The target was the antibiotic biosynthesis monooxygenase from Roseobacteraceae.

Target sequence: MILEIVRITVKEGTGDAFVQAMDEAMPLFKATEGCHGIEVLRSFEHPRHYFCLVKWDDVEAHTEKFQKSPDYKKLFNLIGATIEGEIETSHCEFLLRST

Starting minibinder sequence: DEERYSINDLIYIIFDYEDQAEELAKNGDDVEELLKEIDRLYDAKIKAQLASAAGDPEKRRKYIEEFLKLEKKIDEAIERLRAQ

Predicted starting complex, target first:
């Protein structure tokens, strides 16, 4: 299991629209084989910065299964108008956890 | 040139080719090879995205260049299908 961490900058004034679009998009992630959940966060320091945290079986569940699916296009239809600039992605290994 | 393209730009290019392939298929064309080439576009985009995540501008440039070469091949394939 790995964590995808995505930083997305939204256009000024579109934060609520982005959150609403991501709320509509959550089922697309949860329906993908190898997805174990998604969380959407907003930065306090940079109010137009949002973070998407997605748990996958592996990197290929994100890239080969989700990104190559029709649901990827549906995601971008929902959020594309709100995004400013490049989406920054990292895939991370879980090393330490506290339950 | 390769440095002009964002990863987001590549995503929308792929979506446009998928729309064209769907249109050709509805008109009765055999799009099997075209869809395989579009899968190669996805592969190049994913590799560029991962190279960007790794902070590797040389690999990012390599895979964007590969994407652009595939784009030319796909444009020619679409042109041939439409000329039939």
């Amino acid at each position: 299991m790995i964590l995808e961490i995505v930083r997305i900058t939204v256009k000024e004034g579109t934060g609520d629209a982005f959150v609403q679009a991501m709320d509509e998009a959550m089922p697309l992630f949860k329906a993908t084989e190898g997805c174990h959940g998604i969380e959407v966060l907003r930065s306090f320091e940079h109010p137009r910065h949002y973070f998407c945290l997605v748990k996958w079986d592996d990197v290929e569940a994100h890239t080969e299964k989700f990104q190559k699916s029709p649901d990827y296009k549906k995601l971008f239809n929902l959020i594309g108008a709100t995004i400013e600039g490049e989406i920054e992605t990292s895939h991370c290994e879980f090393l330490l956890r506290s339950t | 040139d390769e440095e002009r393209y964002s990863i987001n730009d590549l995503i929308y290019i792929i979506f446009d080719y998928e729309d064209q392939a769907e249109e050709l298929a509805k008109n009765g064309d055999d799009v099997e090879e075209l869809l395989k080439e579009i899968d190669r576009l996805y592969d190049a985009k994913i590799k560029a995205q991962l190279a960007s995540a790794a902070g590797d501008p040389e690999k990012r440039r390599k895979y964007i260049e590969e994407f652009l070469k595939l784009e030319k091949k796909i444009d020619e394939a679409i042109e041939r299908l439409r000329a039939q």

All structures and effects on binding described here were computed, and none was measured.

The binder mutation F15E had a large negative predicted effect. In the starting design, which served as the first template, Phe15 of helix 1 lay against the target's Tyr72, Lys73 and Phe76. With glutamate there, the complex could no longer be modelled with confidence. A carboxylate is costly to bury and was probably a poor substitute for a ring between two aromatic side chains, even with a lysine nearby.

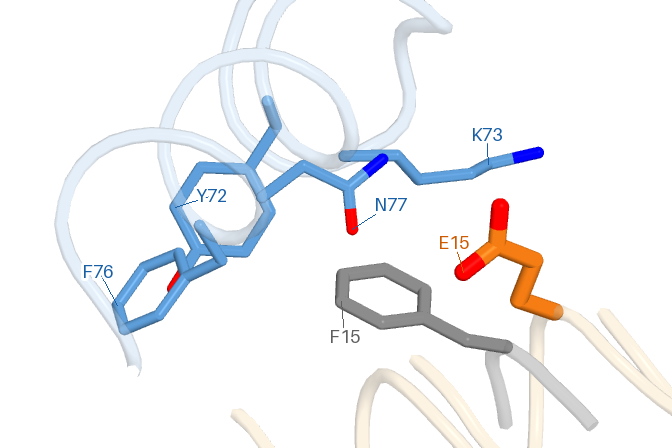
F15E near target Tyr72, Lys73, Phe76 and Asn77, with the old side chain in gray, the new one in orange and target residues in blue. Here and below, any dashes link polar atoms that lie close in one sampled model; some don't hold up in repeat predictions, and the text doesn't count them.

Predicted binding was weaker for Y12N/K45N. In the template, Tyr12 of helix 1 grazed the target's Phe76 and Gly80, while Lys45 of helix 2 was hydrogen bonded to target Gln67 and Tyr72. Neither asparagine held a stable contact. Both may have been too short to reach the target, although their separate costs could not be assigned.

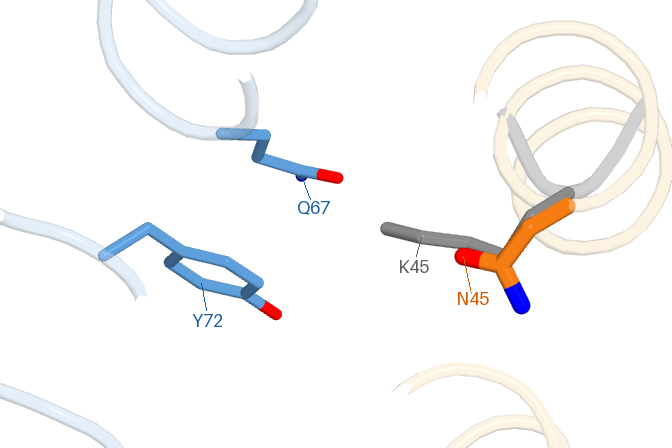
K45N with target residues Gln67 and Tyr72.

K72I left predicted binding essentially unchanged. The binder's Lys72 sat in helix 3 and had no lasting contact with the target, nor did the isoleucine that replaced it. An added hydrophobic group presumably had nothing to offer away from the interface, and the template was kept.

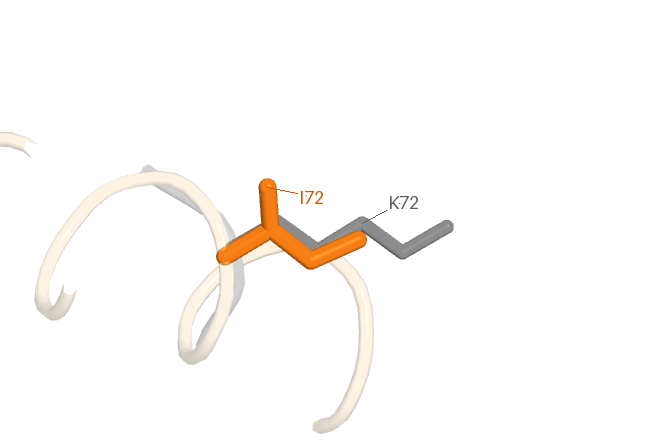
K72I, with no target residue close enough to be drawn.

For N8P, the predicted effect was positive. Asn8, near the start of helix 1, had made a hydrogen bond to the backbone of target Gly85. Proline gave up this bond and rested against Glu86 and Ile87 in the same target loop. Binder Ile7 also gained contact with Ile87, and Tyr12 settled onto target Phe76. Proline is well tolerated in the first turn of a helix, and its compact nonpolar ring may have seated this end of the binder more closely. This mutant became the template.

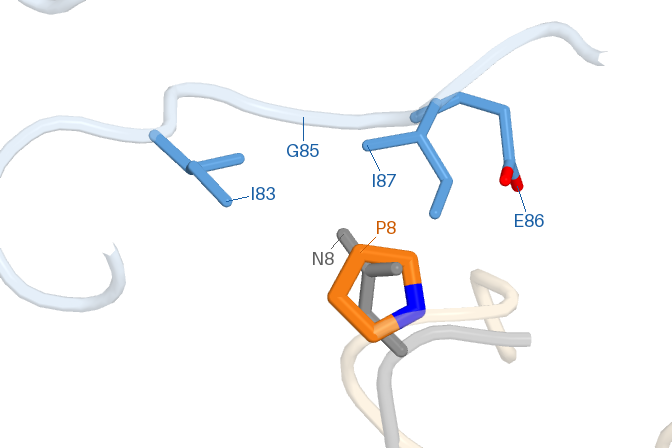
N8P beside target Ile83, Gly85, Glu86 and Ile87.

I7K/Y12H gave much weaker predicted binding. The template's Ile7 had packed against target Glu86 and Ile87 and made a backbone hydrogen bond to Glu86. Lys7 instead bonded to the backbone of Ile87, without the packing. Binder Tyr12 had leaned on target Phe76, whereas His12 found no consistent partner. The loss of nonpolar contact at both helix 1 positions was a plausible cause, with a single new polar bond unable to compensate.

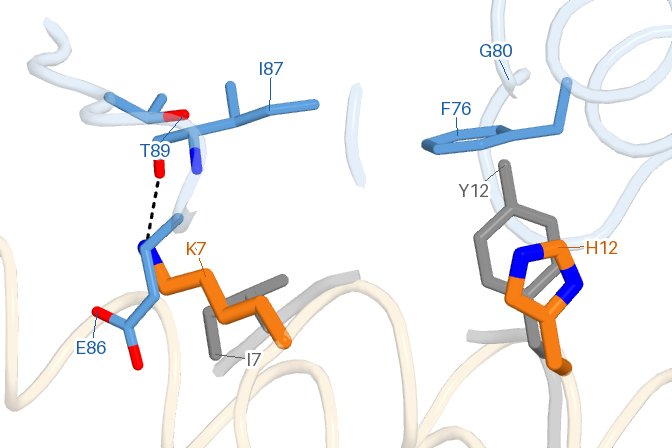
I7K/Y12H with target Phe76, Gly80, Glu86, Ile87 and Thr89.

With I11L/Y42H, predicted binding was stronger. Both positions kept their partners: Leu11 in helix 1 against target Tyr72 and Phe76, and His42 in helix 2 against target Lys68. The differences lay around them. Binder Pro8 reached Phe76, Tyr12 formed a hydrogen bond to the backbone of Gly80, and Ile46 met Lys68. Three contacts from binder to target lapsed: Ile7 to Ile87, Pro8 to Glu86, and the Lys45 bond to Tyr72. The altered side-chain shapes may have let the helices settle into a better fit, but neither mutation could be credited alone. Both were carried forward in the template.

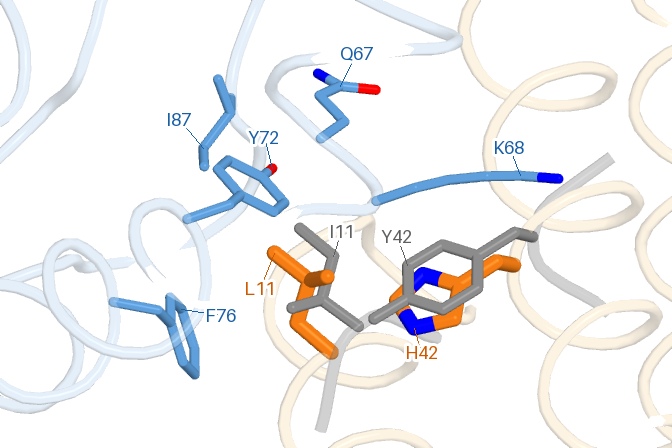
I11L/Y42H with target Gln67, Lys68, Tyr72, Phe76 and Ile87.

The predicted effect of I7L/I46V was negative. Leu7 preserved the backbone hydrogen bond to target Glu86, but its packing shifted from that residue to Ile87. In helix 2, Ile46 had spanned target Thr63 and Lys68, and the smaller valine reached only Thr63. Hydrogen bonds from binder Tyr12 to Gly80 and from binder Gln49 to Thr89 also disappeared. Since both mutations conserved hydrophobicity, the result suggested that exact shape mattered at one or both positions.

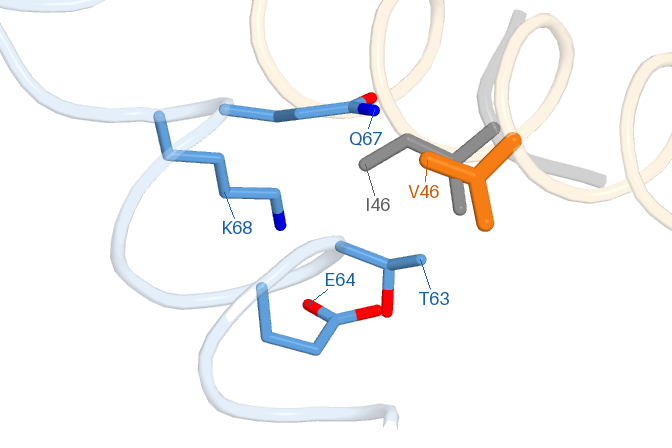
I46V among target Thr63, Glu64, Gln67 and Lys68.

S6T/S52I/A53G led to stronger predicted binding. In the loop before helix 1, Ser6 had touched target Glu86, and Thr6 extended this contact to Gly85. In helix 2, Ser52 had lacked a regular partner, whereas Ile52 packed against Glu86. Gly53, like the alanine before it, only brushed target Thr89. Elsewhere, binder Ile7 regained Ile87, Gln49 exchanged its hydrogen bond to Thr89 for packing, and Arg60 lost its salt bridge to Glu86. Fuller packing around the target loop may have outweighed the lost polar interactions, though the individual contributions were unresolved. The template now included all three mutations.

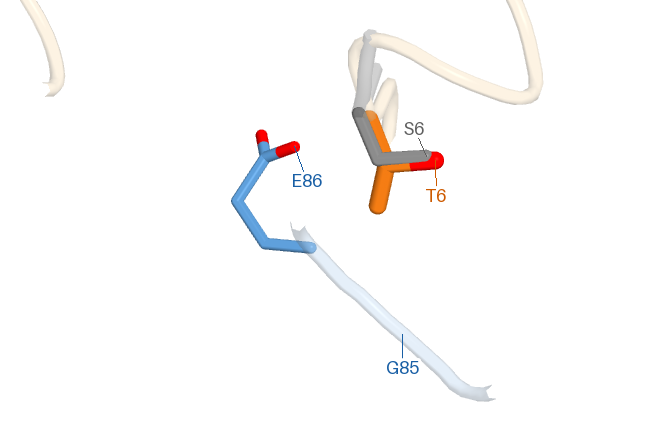
S6T next to target Gly85 and Glu86.

Predicted binding was far weaker for P8Q/L11K/D19F. In the template, Pro8 and Leu11 together covered the target's Tyr72, Phe76 and Ile87, and Asp19, farther along helix 1, formed a salt bridge with target Lys73. The mutant yielded no reliable binding geometry, so its contacts could not be assessed. It placed polar and charged groups over a hydrophobic patch and removed a complementary charge, any of which could have contributed.

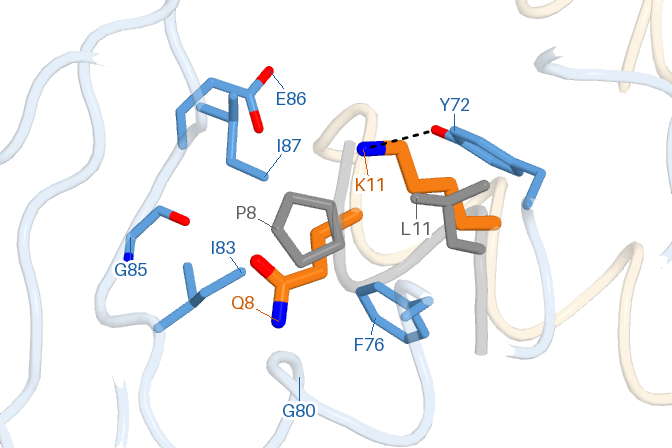
P8Q/L11K with target residues including Tyr72, Phe76, Ile83 and Ile87.

F15M had a negative predicted effect. Methionine maintained the contacts that binder Phe15 had made with target Lys73 and Phe76, but lost Tyr72. Taken with F15E, this suggested that a flexible nonpolar side chain could fill part of the site, while a broad aromatic ring was better suited to spanning all of it.

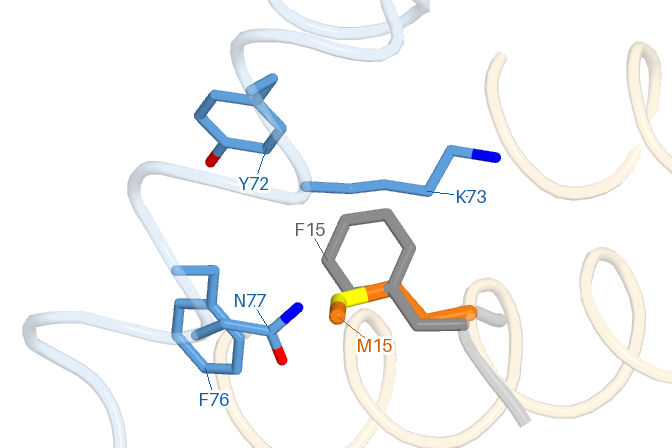
F15M facing target Tyr72, Lys73, Phe76 and Asn77.

For Q49M, the predicted effect was neutral. Gln49 in helix 2 had been hydrogen bonded to target Gln67 and in contact with Thr89. Methionine, of similar length, packed against both. The added nonpolar contact apparently offset the missing bond, and the template retained glutamine.

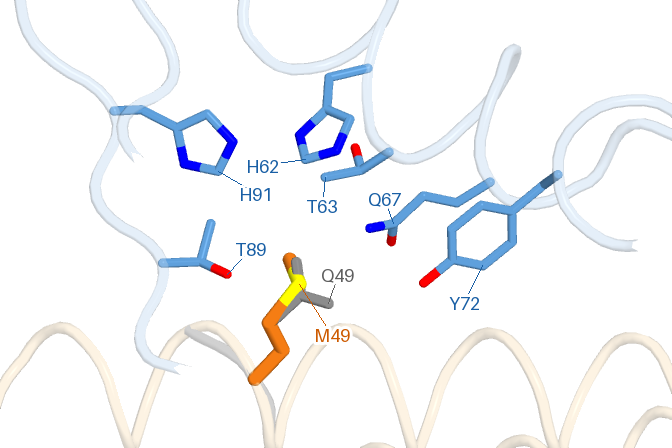
Q49M with target residues including His62, Gln67, Thr89 and His91.

K45S/Q49K/I52L, all in helix 2, produced a strongly negative predicted effect. Ser45 lost the hydrogen bond that Lys45 had made to target Gln67. Lys49 reproduced the glutamine's contacts with Gln67 and Thr89, Leu52 stayed against target Glu86, and binder Arg60 recovered its salt bridge to that glutamate. Shortening residue 45 or adding a charge at 49 may have been costly, but these modest contact changes did not explain the size of the effect.

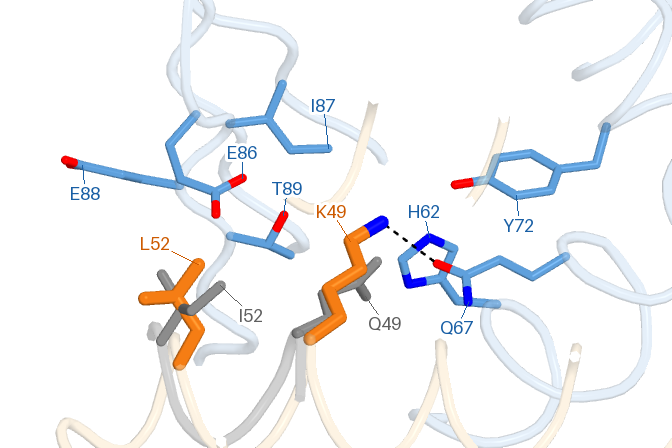
Q49K/I52L with target residues including Gln67, Glu86, Ile87 and Thr89.

For P8M/Y12V/D43R, predicted binding was much weaker. Met8 kept the proline's contacts with target Phe76 and Ile87 and added Ile83. Val12 still touched Phe76 but had no hydroxyl with which to bond to the Gly80 backbone. In helix 2, Asp43 had paired with target Lys68 while lying near the like charge of Glu64. Arginine replaced that salt bridge with a positive charge close to Lys68. Repulsion there, the lost tyrosine bond and the loss of proline's rigidity could each have counted against the mutant, despite new bonds from binder Lys45 to Tyr72 and Gln49 to Thr89.

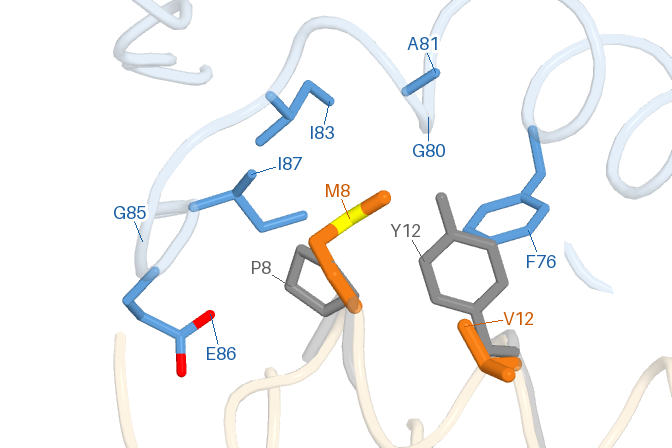
P8M/Y12V with target residues including Phe76, Gly80, Ile83 and Ile87.

The predicted effect of I46Y was large and negative. Tyrosine packed against target Thr63, as the binder's isoleucine had, but the surrounding hydrogen bonds rearranged. Binder Gln49 switched from Gln67 to Thr89, Lys45 gained Tyr72, and Tyr12, on the other helix, lost Gly80. Such widespread changes from one mutation suggested that the ring was too bulky and shifted the binder on the target.

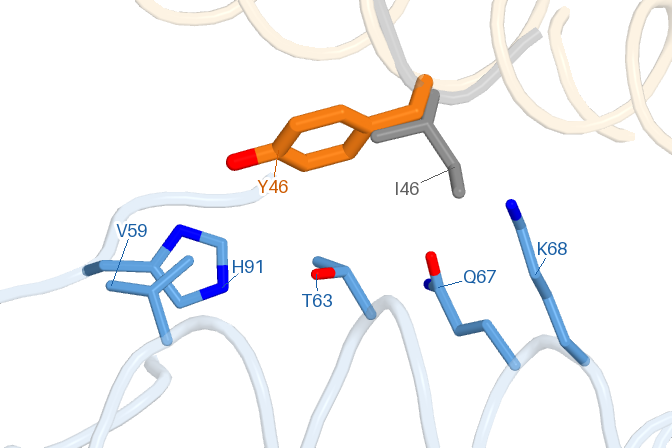
I46Y with target residues including Thr63, Gln67, Lys68 and His91.

P8E/D43N/K45G resulted in far weaker predicted binding. Glu8 remained against target Phe76 but lost Ile87, Asn43 reduced the salt bridge with target Lys68 to a hydrogen bond, and Gly45 could not reach target Gln67. Binder Ile7 also lost its packing on Glu86, and Tyr12 its bond to Gly80. New contacts from binder His42 and Ile46 to Gln67, and a bond from Gln49 to Thr89, did not compensate. A charge on the hydrophobic patch and a flexible glycine within helix 2 were both plausible liabilities.

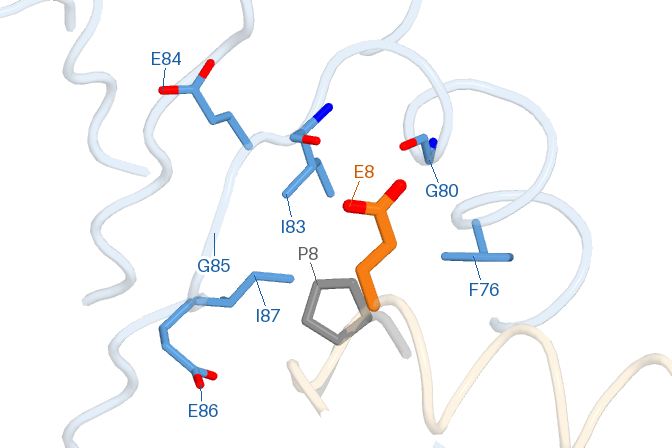
P8E with target residues including Phe76, Ile83, Glu86 and Ile87.

Y5F/T6A/Q49H also had a markedly negative predicted effect. Binder residue 5 made only glancing contact with target Glu86 in either form. Ala6 kept Glu86 but lost the threonine's contact with Gly85. His49 left target Gln67, packed against Ile87, and hydrogen bonded to its backbone and to Thr89. Meanwhile binder Ile7 lost Ile87, so the histidine may have intruded on the packing of helix 1, although the mutations were not separated.

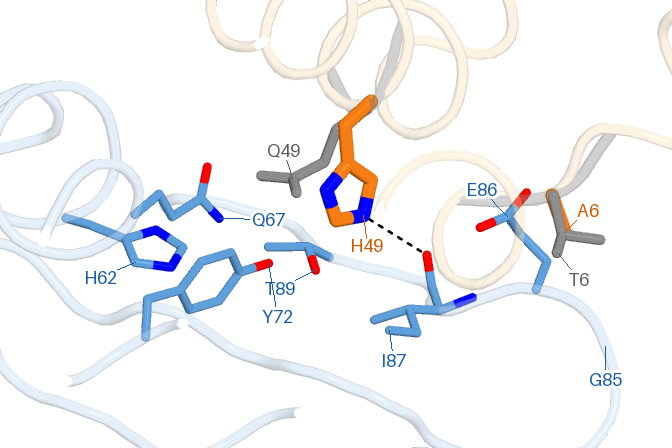
Q49H/T6A with target residues including Gln67, Gly85, Glu86, Ile87 and Thr89.

Predicted binding was about the same with F15Y/D39E/D43S. Tyr15 preserved the packing against target Tyr72, Lys73 and Phe76 and added a hydrogen bond to the Lys73 backbone, consistent with a preference for an aromatic ring. In helix 2, Glu39 retained the aspartate's salt bridge to target Lys68 and also packed against it. Ser43 made a hydrogen bond to Lys68 in place of a salt bridge, while removing the negative charge near target Glu64. The gains and losses may have cancelled, and the template was unchanged.

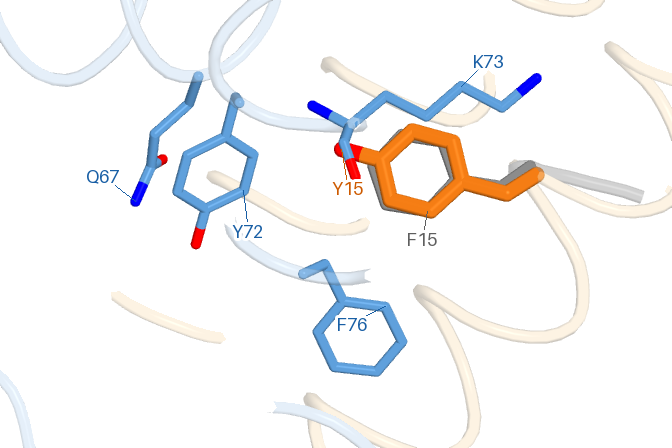
F15Y with target Gln67, Tyr72, Lys73 and Phe76.

The best design overall was therefore S6T/N8P/I11L/Y42H/S52I/A53G. Its predicted binding was much stronger than that of the starting design, and its interface was modelled with confidence.

Final minibinder sequence: DEERYTIPDLLYIIFDYEDQAEELAKNGDDVEELLKEIDRLHDAKIKAQLAIGAGDPEKRRKYIEEFLKLEKKIDEAIERLRAQ

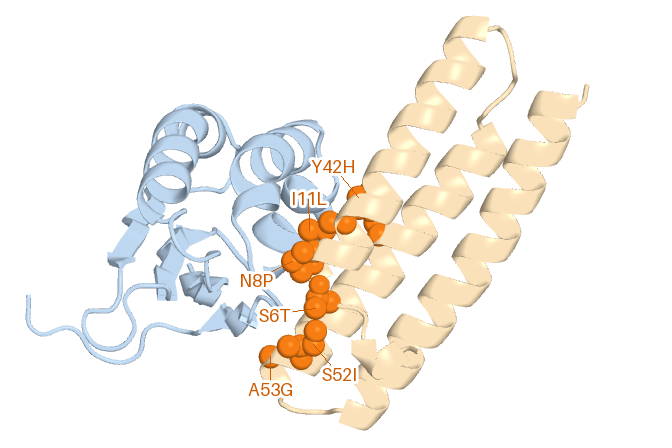
The whole final complex, with the target in pale blue, the binder in pale orange and side chains that differ from the start as orange spheres.

Overall, the predictions favored a binder that covered the target's Tyr72, Phe76 and Ile87 with well-fitted nonpolar side chains from helix 1. These were isoleucine at 7, proline at 8, leucine at 11 and an aromatic ring at 15, with Tyr12 both touching Phe76 and bonding to the Gly80 backbone. Binder Thr6 and Ile52 added packing at the target's Gly85 and Glu86. On helix 2, the favored arrangement had His42 against target Lys68, a medium-sized branched residue at 46 against Thr63, a long hydrogen-bond donor at 45 reaching Gln67, and glutamine or methionine at 49. Acidic binder residues at 19 and 39 complemented target Lys73 and Lys68, while 43 accepted aspartate or, alongside other mutations, serine.

The clearest features to avoid were a nonaromatic residue, especially an acidic one, at binder position 15 and a bulky ring at 46. On the less direct evidence of combined mutations, the predictions also disfavored charges at 7, 8 or 11, smaller side chains at 12 or 45, and a positive charge at 43 facing the target's Lys68.